Q: An arginine sits in a loop between helices on the target, a ribonuclease HI family protein from an Anaerolineales bacterium. What does an antibody Fv need to bind there?

The target is: MNLLTMRQNNGPAQPLTIYVDGSLRNLSDAGAAAIALAPGGYFLGWLSRKLARMTNNEAEYNAVLLGLDLAQCLGRRTVEIRSDSEVVVRQVMGLSRVNSTRLRPLHRQTCARIAQFEQVRLHHVPREQNMMADALATLAAAGQLVRMP

The starting binder is: VH: EVQLQESGPSLVKPSQTLSLTCSVTGDSITSADWSWIRKFPGNKLEYMGYISYRGNTDYHPSLKSRISITRDTSKNQYYLQLNSVTTEDTATYYCARGRLDYWGQGTSVTVSS VL: DIVLTQSPATLSVTPGDSVSLSCRASQSVDKDLHWYQQKSHESPRLLIKYTDIRASGIPSRFSGSGSGTDFTLSINSVETEDFGMYFCQQSIDDIATFGGGTKLEIK

Predicted structure:
């Protein structure tokens, strides 16, 4: 866990916002990243993790789980997770069915983790609004660490 | 807040086609999967089928020969058609979102001469 | 089709009693077993997902357990608003199935 700075920018009325992304490398492992940002764009903290070889959707699920880990590390019980994976967002929010045998355990684990929070919301964001999380996940897949200000 | 509302006839004659509409508000029907479920007299529930967010469908095997689920994204509605109904199709029909977390109020349909 | 068998068909209790409702699957559904409550003239309400995860807003007196083929819904200290029908539902198949239901009624 790489918490470079912890800053409470949100009052009691606003949830913590965390951007997450999973990334794959050709013929190698995967990576996940989660980044907490305040509404004004101030950096609150981040996590990244190298993952074993897996599918893109599995990596995206692991990124959501990592985002929930980050929220717990920041002591927050209300969080908004932003992901560019429509599949994962739909499945976690109950919008779509989960037919994949590989994704069901991750979906169940995510649901169990969400139940430990007061409130969790997942929002889909376009890829271009998730570039920092994507960059961190890509570096994690390569086994590299990045220090944030 | 997502809301679902079923509408259609409450009485249909045997051999006719049952047609029901689910009107969705508070969410786009292209953002989720949508299901039809019915409850028979005696409280037995049957999952009839679904239409996915991409428009793909699948149906209960016993209904495949006579069921159709479609949608109209411009009206934010999806539909059930059940052909060649019999009195055994008398039930309360529900529309429901995705993993069945939101249900409509249900509409009672009687199949009778 | 995966058949879900619920027992008992009817359970008569006094408010304050604690009860357990059974759901048995004809083949393993792993933990992909969910519980719904339906009161008279209402639509079903999701109570428990994935065997033991309470849905949002569900009181802690409801809990679930089990795996594979045998599942239990427990209600500790039944309240008057808890009377109604309870259904289990499997989601391991693309086309879901429901159990036959248990009616929880006042003694």
């Amino acid at each position: 866990m790489n918490l470079l700075t912890m800053r409470q920018n949100n009052g009691p009325a606003q949830p913590l916002t965390i951007y997450v992304d999973g990334s794959l490398r050709n013929l190698s492992d995967a990576g996940a990243a989660a980044i907490a940002l305040a509404p004004g764009g101030y950096f609150l903290g981040w996590l990244s993790r190298k993952l074993a070889r897996m599918t893109n959707n599995e990596a995206e699920y692991n990124a959501v789980l990592l985002g929930l880990d980050l929220a717990q590390c920041l002591g927050r019980r209300t969080v908004e997770i932003r992901s560019d994976s429509e599949v994962v967002v739909r499945q976690v929010m109950g919008l779509s069915r989960v037919n994949s045998t590989r994704l069901r355990p991750l979906h169940r684990q995510t649901c169990a983790r969400i139940a430990q929070f007061e409130q969790v919301r997942l929002h889909h964001v376009p890829r271009e609004q998730n570039m920092m999380a994507d960059a961190l996940a890509t570096l994690a897949a390569a086994g590299q660490l990045v220090r944030m200000p | 807040e997502v809301q679902l509302q079923e509408s259609g006839p409450s009485l249909v004659k045997p051999s006719q086609t049952l047609s029901l509409t689910c009107s969705v508000t508070g969410d786009s029907i292209t953002s989720a999967d949508w299901s039809w479920i019915r409850k028979f007299p005696g409280n037995k529930l049957e999952y009839m089928g679904y239409i996915s967010y991409r428009g793909n469908t699948d149906y209960h095997p016993s209904l495949k020969s006579r069921i159709s689920i479609t949608r109209d994204t411009s009206k934010n509605q999806y539909y059930l058609q059940l052909n060649s109904v019999t009195t055994e199709d008398t039930a309360t029909y529900y529309c429901a979102r995705g993993r069945l977390d939101y249900w409509g109020q249900g509409t009672s349909v009687t199949v009778s001469s | 089709d995966i058949v879900l068998t619920q027992s008992p068909a009817t359970l008569s209790v006094t408010p304050g009693d604690s009860v357990s409702l059974s759901c048995r699957a004809s083949q393993s559904v792993d933990k992909d077993l969910h519980w719904y409550q339906q009161k008279s003239h209402e639509s079903p309400r999701l109570l428990i997902k994935y065997t033991d995860i309470r849905a949002s807003g569900i009181p802690s007196r409801f809990s679930g357990s089990g795996s594979g083929t045998d599942f239990t819904l427990s209600i500790n200290s039944v309240e008057t608003e808890d009377f109604g029908m309870y259904f289990c539902q499997q989601s391991i198949d693309d086309i879901a199935t429901f159990g036959g239901g248990t009616k929880l009624e006042i003694k």

A: All structures and outcomes here are computed predictions, not measurements, and real binding may differ. HC and LC mark the binder's heavy and light chains, each numbered sequentially. The template is the best design so far, initially the starting one.

Q: The first mutant has HC D27E, HC R99Y and LC Y50P. HC Asp27 grazes target Leu95, HC Arg99 contacts target Gly94 and His107, and LC Tyr50 lies against target His107 and Arg108. After these replacements, how well does it bind?

A: Probably far less well, with no reliable pose predicted. Proline may distort its loop, but the three effects cannot be separated.

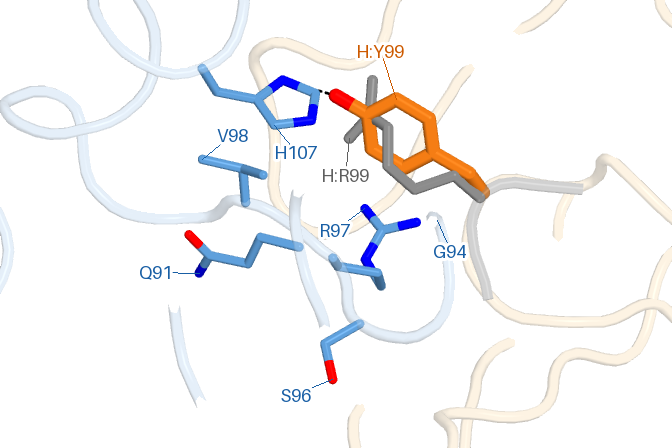
HC R99Y near target Gly94 and His107, with the old side chain gray, the new one orange and target residues blue. Throughout, dashed lines are the polar contacts of just the one model drawn; the description keeps to bonds found in a majority of the models.

Q: HC Asp101 brushes target Met93 and Gly94, LC Asp30 grazes target Arg108, and the LC Ile92 backbone hydrogen-bonds to target Arg104. How would you describe the impact of HC D101E, LC D30P and LC I92L?

A: Strongly negative, by the prediction. No dependable complex emerges, so contacts cannot explain why.

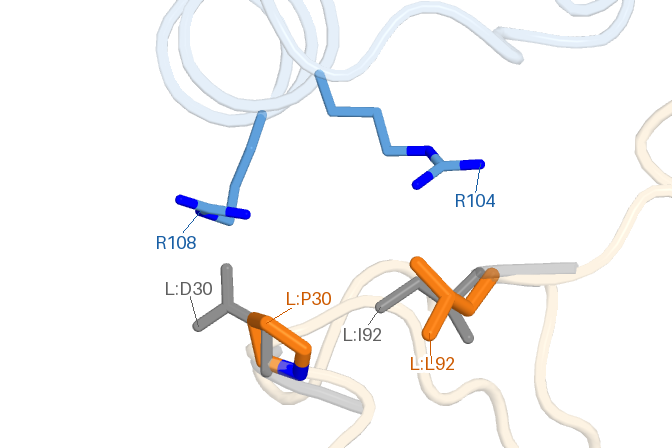
LC I92L and LC D30P, overlaid on the template's pose, near target Arg104 and Arg108.

Q: HC Asp33 hydrogen-bonds to the target backbone at Leu95 and Arg97, HC Arg97 rests on target Leu95, and LC Lys49 touches target Cys111. Do HC D33T, HC R97H and LC K49N strengthen the hold?

A: No, predicted binding gets much weaker, and the binder's placement is uncertain. Disturbing two contacts with the target loop at once may contribute.

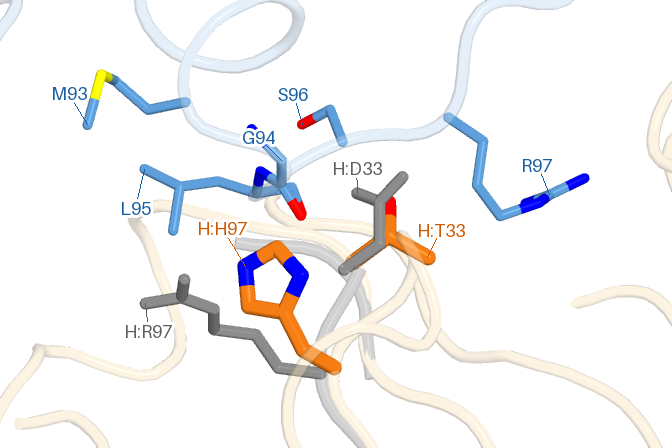
HC D33T and HC R97H, overlaid on the template's pose, along target Met93 to Arg97.

Q: HC Ala32 touches target Leu95, HC Tyr53 meets target Arg90, and LC Ile53 covers target Cys111 and Ala112. Would a mutant with HC A32V, HC Y53V and LC I53V be a stronger or weaker candidate?

A: Much weaker, it seems, and no convincing pose is predicted. Valine adds bulk at the first position and removes it at the others, either of which could spoil the fit.

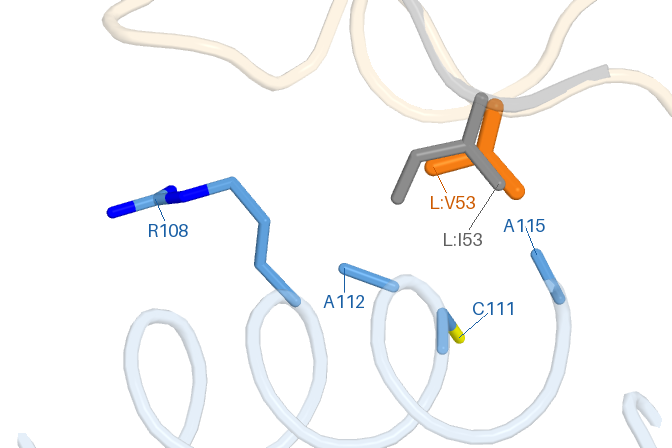
LC I53V, overlaid on the template's pose, beside target Cys111 and Ala112.

Q: Suppose LC I53V comes with HC S31D and LC D30Q instead. The HC Ser31 backbone hydrogen-bonds to target Arg90, while both LC positions face the target helix bearing Arg108 and Cys111. How well does this mutant bind?

A: Probably far less well than the template, with no settled pose predicted. LC I53V has now twice been part of a poor mutant, which casts suspicion on it without isolating it.

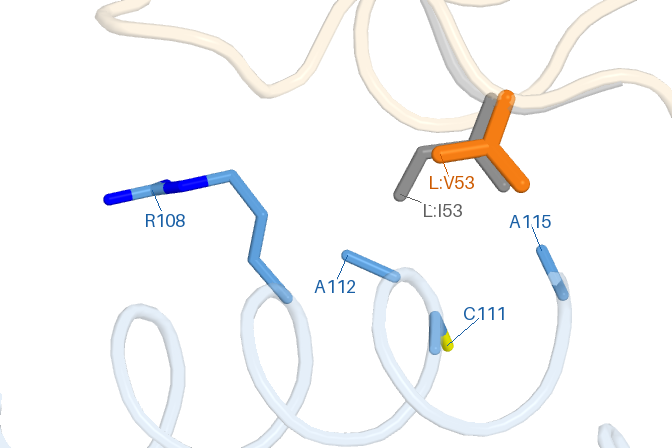
LC I53V, superimposed on the template's pose, with target Arg108, Cys111, Ala112 and Ala115.

Q: LC Tyr50 hydrogen-bonds to target His107 and lies against both it and target Arg108. What is the impact of LC Y50R alone?

A: Very negative, most likely: the prediction finds no trustworthy pose. A positive charge beside target Arg108 plausibly causes repulsion.

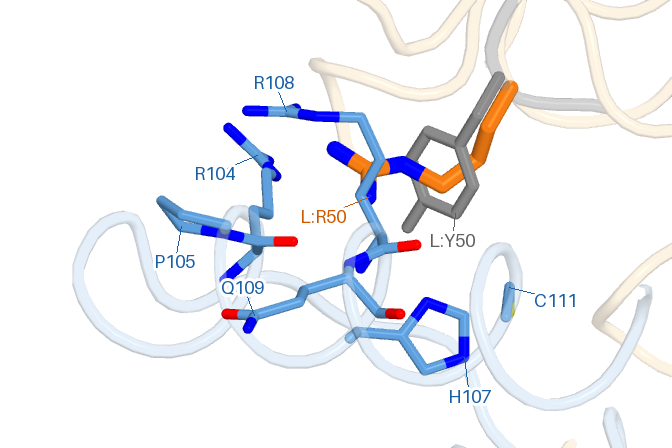
LC Y50R, overlaid on the template's pose, near target His107 and Arg108.

Q: LC Asp94 forms a salt bridge with target Arg97 and a hydrogen bond with target Asn99. HC Arg97 touches target Leu95, and HC Asp101 skims the same loop. Do HC R97T, HC D101T and LC D94N strengthen binding?

A: No, predicted binding stays roughly where it is, so the template is unchanged. LC Asn94 loses both interactions but keeps a backbone hydrogen bond to target Arg97, and HC Thr97 still meets target Leu95. The salt bridge may be dispensable, or its loss offset by new HC Arg99 contacts with target Ser96 and Arg97.

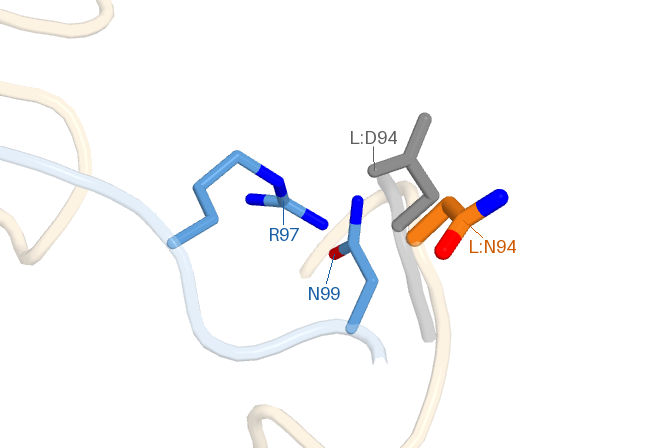
LC D94N beside target Arg97 and Asn99.

Q: HC Ala32 rests on target Leu95, HC Asp33 runs along the target loop from Leu95 to Arg97, and the LC Ile92 backbone bonds to target Arg104. Would a mutant with HC A32W, HC D33V and LC I92E be a stronger or weaker candidate?

A: Much weaker, it seems, and the prediction cannot place the binder with any certainty. Tryptophan may be too large for alanine's space, and valine lacks aspartate's hydrogen-bonding side chain, but neither effect is isolated.

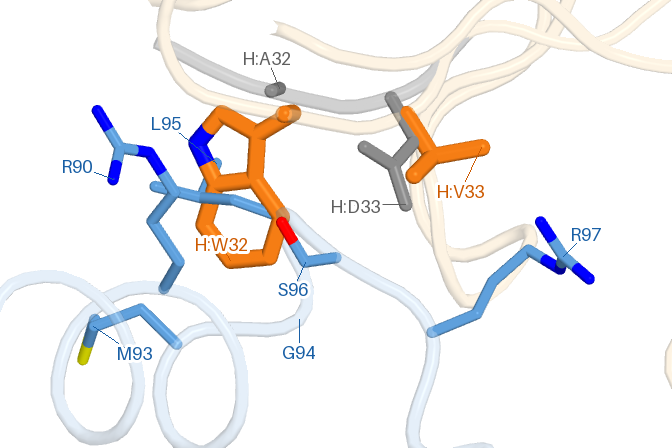
HC D33V and HC A32W, overlaid on the template's pose, near target Leu95, Ser96 and Arg97.

Q: HC Ser31 holds target Arg90 through a backbone hydrogen bond. After HC S31W, how well does the mutant bind?

A: Better than before, the prediction suggests, and it becomes the template. HC Trp31 keeps that bond and lays its rings against target Glu86, Arg90 and Leu95, while HC Tyr53 gains contact with target Ser96. The broad indole probably covers surface that serine cannot reach.

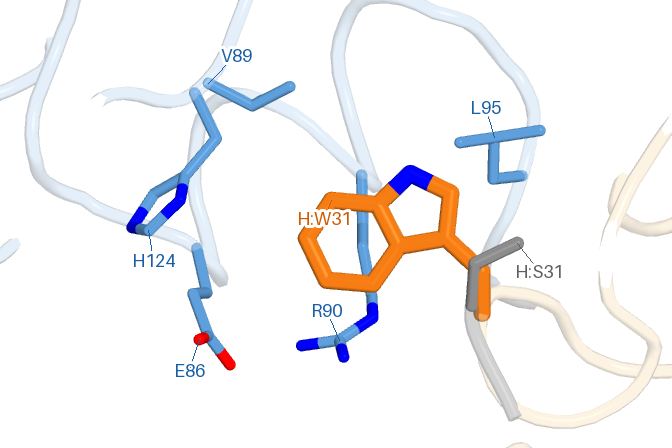
HC S31W among target Glu86, Arg90 and Leu95.

Q: HC Tyr53 now touches target Arg90 and Ser96. What is the impact of HC Y53F?

A: Negligible, by the prediction, and the template keeps tyrosine. Phenylalanine retains the contact with target Arg90 but not Ser96, suggesting that the hydroxyl adds little.

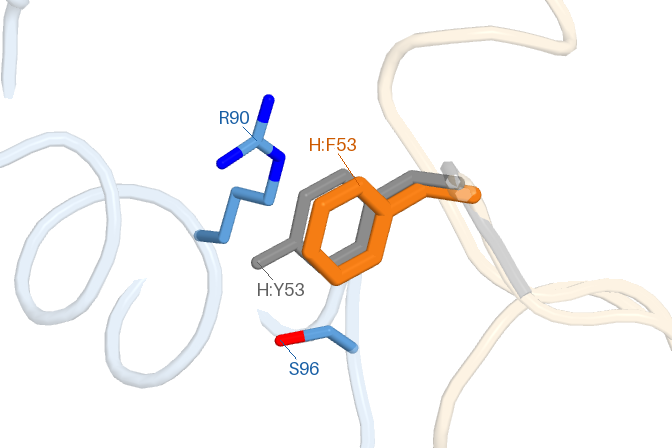
HC Y53F beside target Arg90 and Ser96.

Q: HC Tyr50 hydrogen-bonds to target Arg97 and rests against it. HC Arg99 pairs backbones with target Gly94 and touches target His107, while LC Ala96 has no lasting contact. Do HC Y50E, HC R99T and LC A96L strengthen the hold?

A: Yes, predicted binding strengthens, and all three enter the template. HC Glu50 only grazes target Arg97, but LC Leu96 now lies against it. HC Thr99 hydrogen-bonds to the target Gly94 backbone and touches target Ser96 and Arg97, while HC Arg97 gains hydrogen bonds to the target backbone at Met93 and Gly94. A closer fit and less positive charge may suit this arginine-rich site, though no single replacement can take the credit.

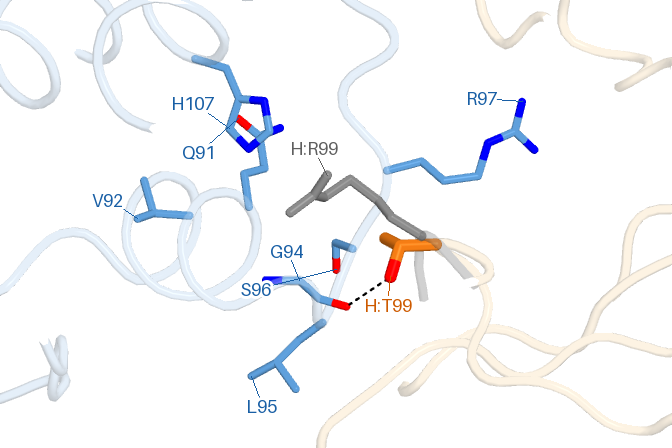
HC R99T beside target Gly94, Ser96 and Arg97.

Q: HC Asp101 skims target Gly94, LC Tyr50 still meets target His107 and Arg108, and LC Leu96 touches target Arg97. Would HC D101G, LC Y50I and LC L96W give a stronger or weaker candidate?

A: Stronger, it seems from the prediction, and this mutant becomes the template. LC Ile50 gives up target His107 and sits against target Arg108 and Cys111, while HC Gly101 makes no consistent contact. Target Arg97 now has LC Trp96 against it, a hydrogen bond with HC Tyr47 and a salt bridge with HC Glu50. Aromatic rings and an acid suit arginine's flat, charged end, which may explain part of the joint gain.

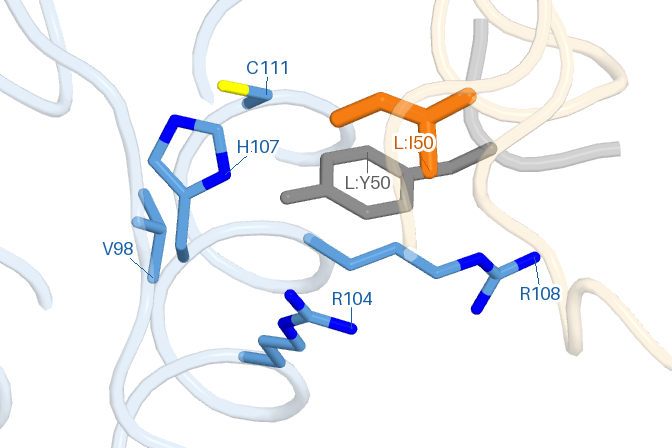
LC Y50I near target His107, Arg108 and Cys111.

Q: HC Glu50 and LC Trp96 thus flank target Arg97, and LC Ile50 meets the target helix. After HC E50Y, LC I50Y and LC W96A restore the starting residues there, how well does the mutant bind?

A: Less well, by the prediction, so the template stands. LC Tyr50 regains target His107 but leaves target Cys111. HC Tyr50 touches target Arg97 without a salt bridge, and LC Ala96 loses contact. HC Asp33 picks up a salt bridge to that arginine, apparently too little to compensate.

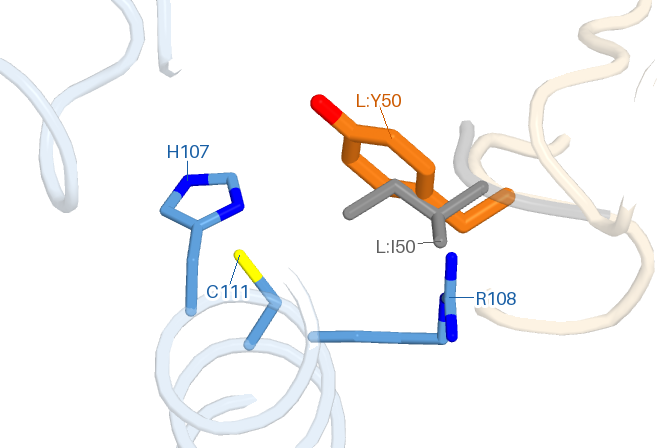
LC I50Y with target His107, Arg108 and Cys111.

Q: HC Gly98 lightly touches target Gly94 to Ser96, the LC Ile92 backbone bonds to target Arg104, and LC Asp93 grazes target Arg97. How would you describe the impact of HC G98R, LC I92M and LC D93W?

A: Sharply negative, most likely, with no credible pose predicted. Added bulk and a more positive charge near the target loop could both interfere.

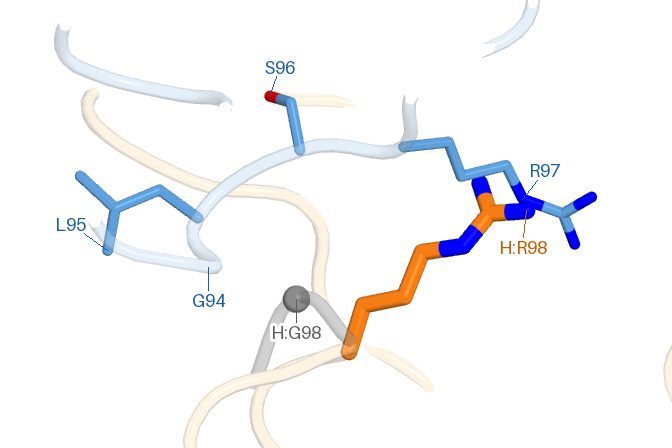
HC G98R, overlaid on the template's pose, along target Gly94 to Arg97.

Q: Does HC G98A alone, at that same glycine beside the target loop, strengthen binding?

A: No, predicted binding gets weaker, so glycine stays. Alanine still brushes target Gly94 and Leu95, but HC Thr99 loses its backbone pairing with target Gly94, and HC Tyr47 its hydrogen bond to target Arg97. Even a methyl group may crowd the loop or alter its backbone shape.

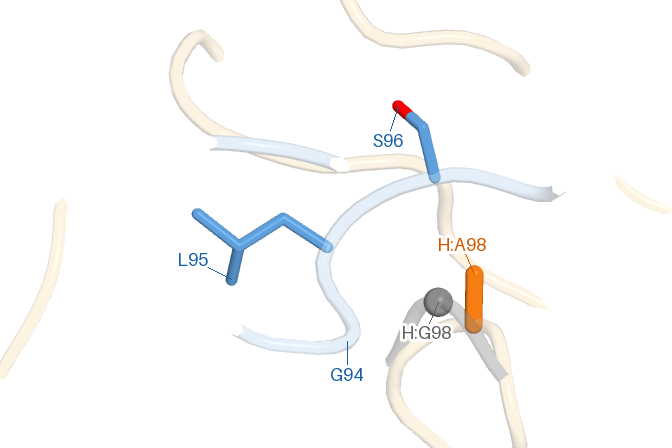
HC G98A beside target Gly94, Leu95 and Ser96.

Q: LC Ile92 hydrogen-bonds through its backbone to target Arg104. Would LC I92L alone give a stronger or weaker candidate?

A: Neither; it is expected to be about equivalent, and the template keeps isoleucine. Leucine makes the same bond, presumably because the side chain takes no part in it. This points to HC D101E, LC D30P or the combination in the earlier loss, although the template differs.

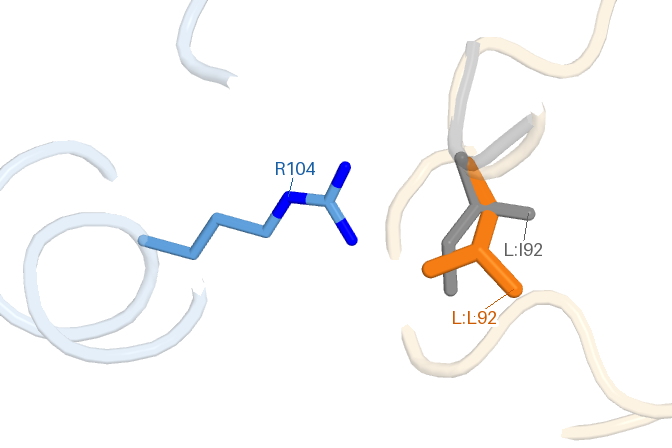
LC I92L beside target Arg104.

Q: Which design is best overall?

A: The current template, carrying HC S31W, Y50E, R99T and D101G with LC Y50I and A96W. It is predicted to bind far better than the start, with a confidently modelled interface.

Its sequence is: VH: EVQLQESGPSLVKPSQTLSLTCSVTGDSITWADWSWIRKFPGNKLEYMGEISYRGNTDYHPSLKSRISITRDTSKNQYYLQLNSVTTEDTATYYCARGTLGYWGQGTSVTVSS VL: DIVLTQSPATLSVTPGDSVSLSCRASQSVDKDLHWYQQKSHESPRLLIKITDIRASGIPSRFSGSGSGTDFTLSINSVETEDFGMYFCQQSIDDIWTFGGGTKLEIK

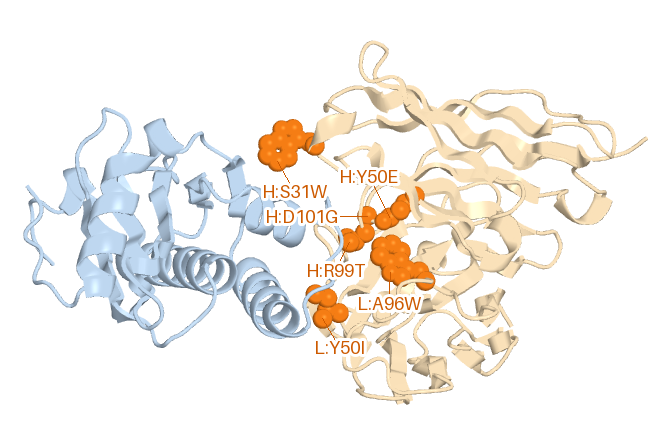
The whole final complex, with the target pale blue, the binder pale orange and side chains that differ from the start as orange spheres.

Q: What does this target want from a binder?

A: The predictions favor a broad aromatic at HC position 31, against target Glu86, Arg90 and His124; this is the only gain traced to one replacement. Around target Arg97, they favor acidic HC Glu50 with aromatic LC Trp96 and HC Tyr47. HC Asp33 and the compact HC Thr99 pair with the target loop's backbone, with glycine preferred at HC position 98.

Along the target helix, the favored design sets hydrophobic LC Ile50 and Ile53 against target Cys111, while acidic LC Asp32 and Asp52 meet target Arg104 and Arg108. Conservative replacements appear tolerated at HC Tyr53 and LC Ile92. The predictions argue against arginine at LC position 50, added bulk at HC Gly98, and undoing the acid, ring and isoleucine at HC 50, LC 96 and LC 50 together.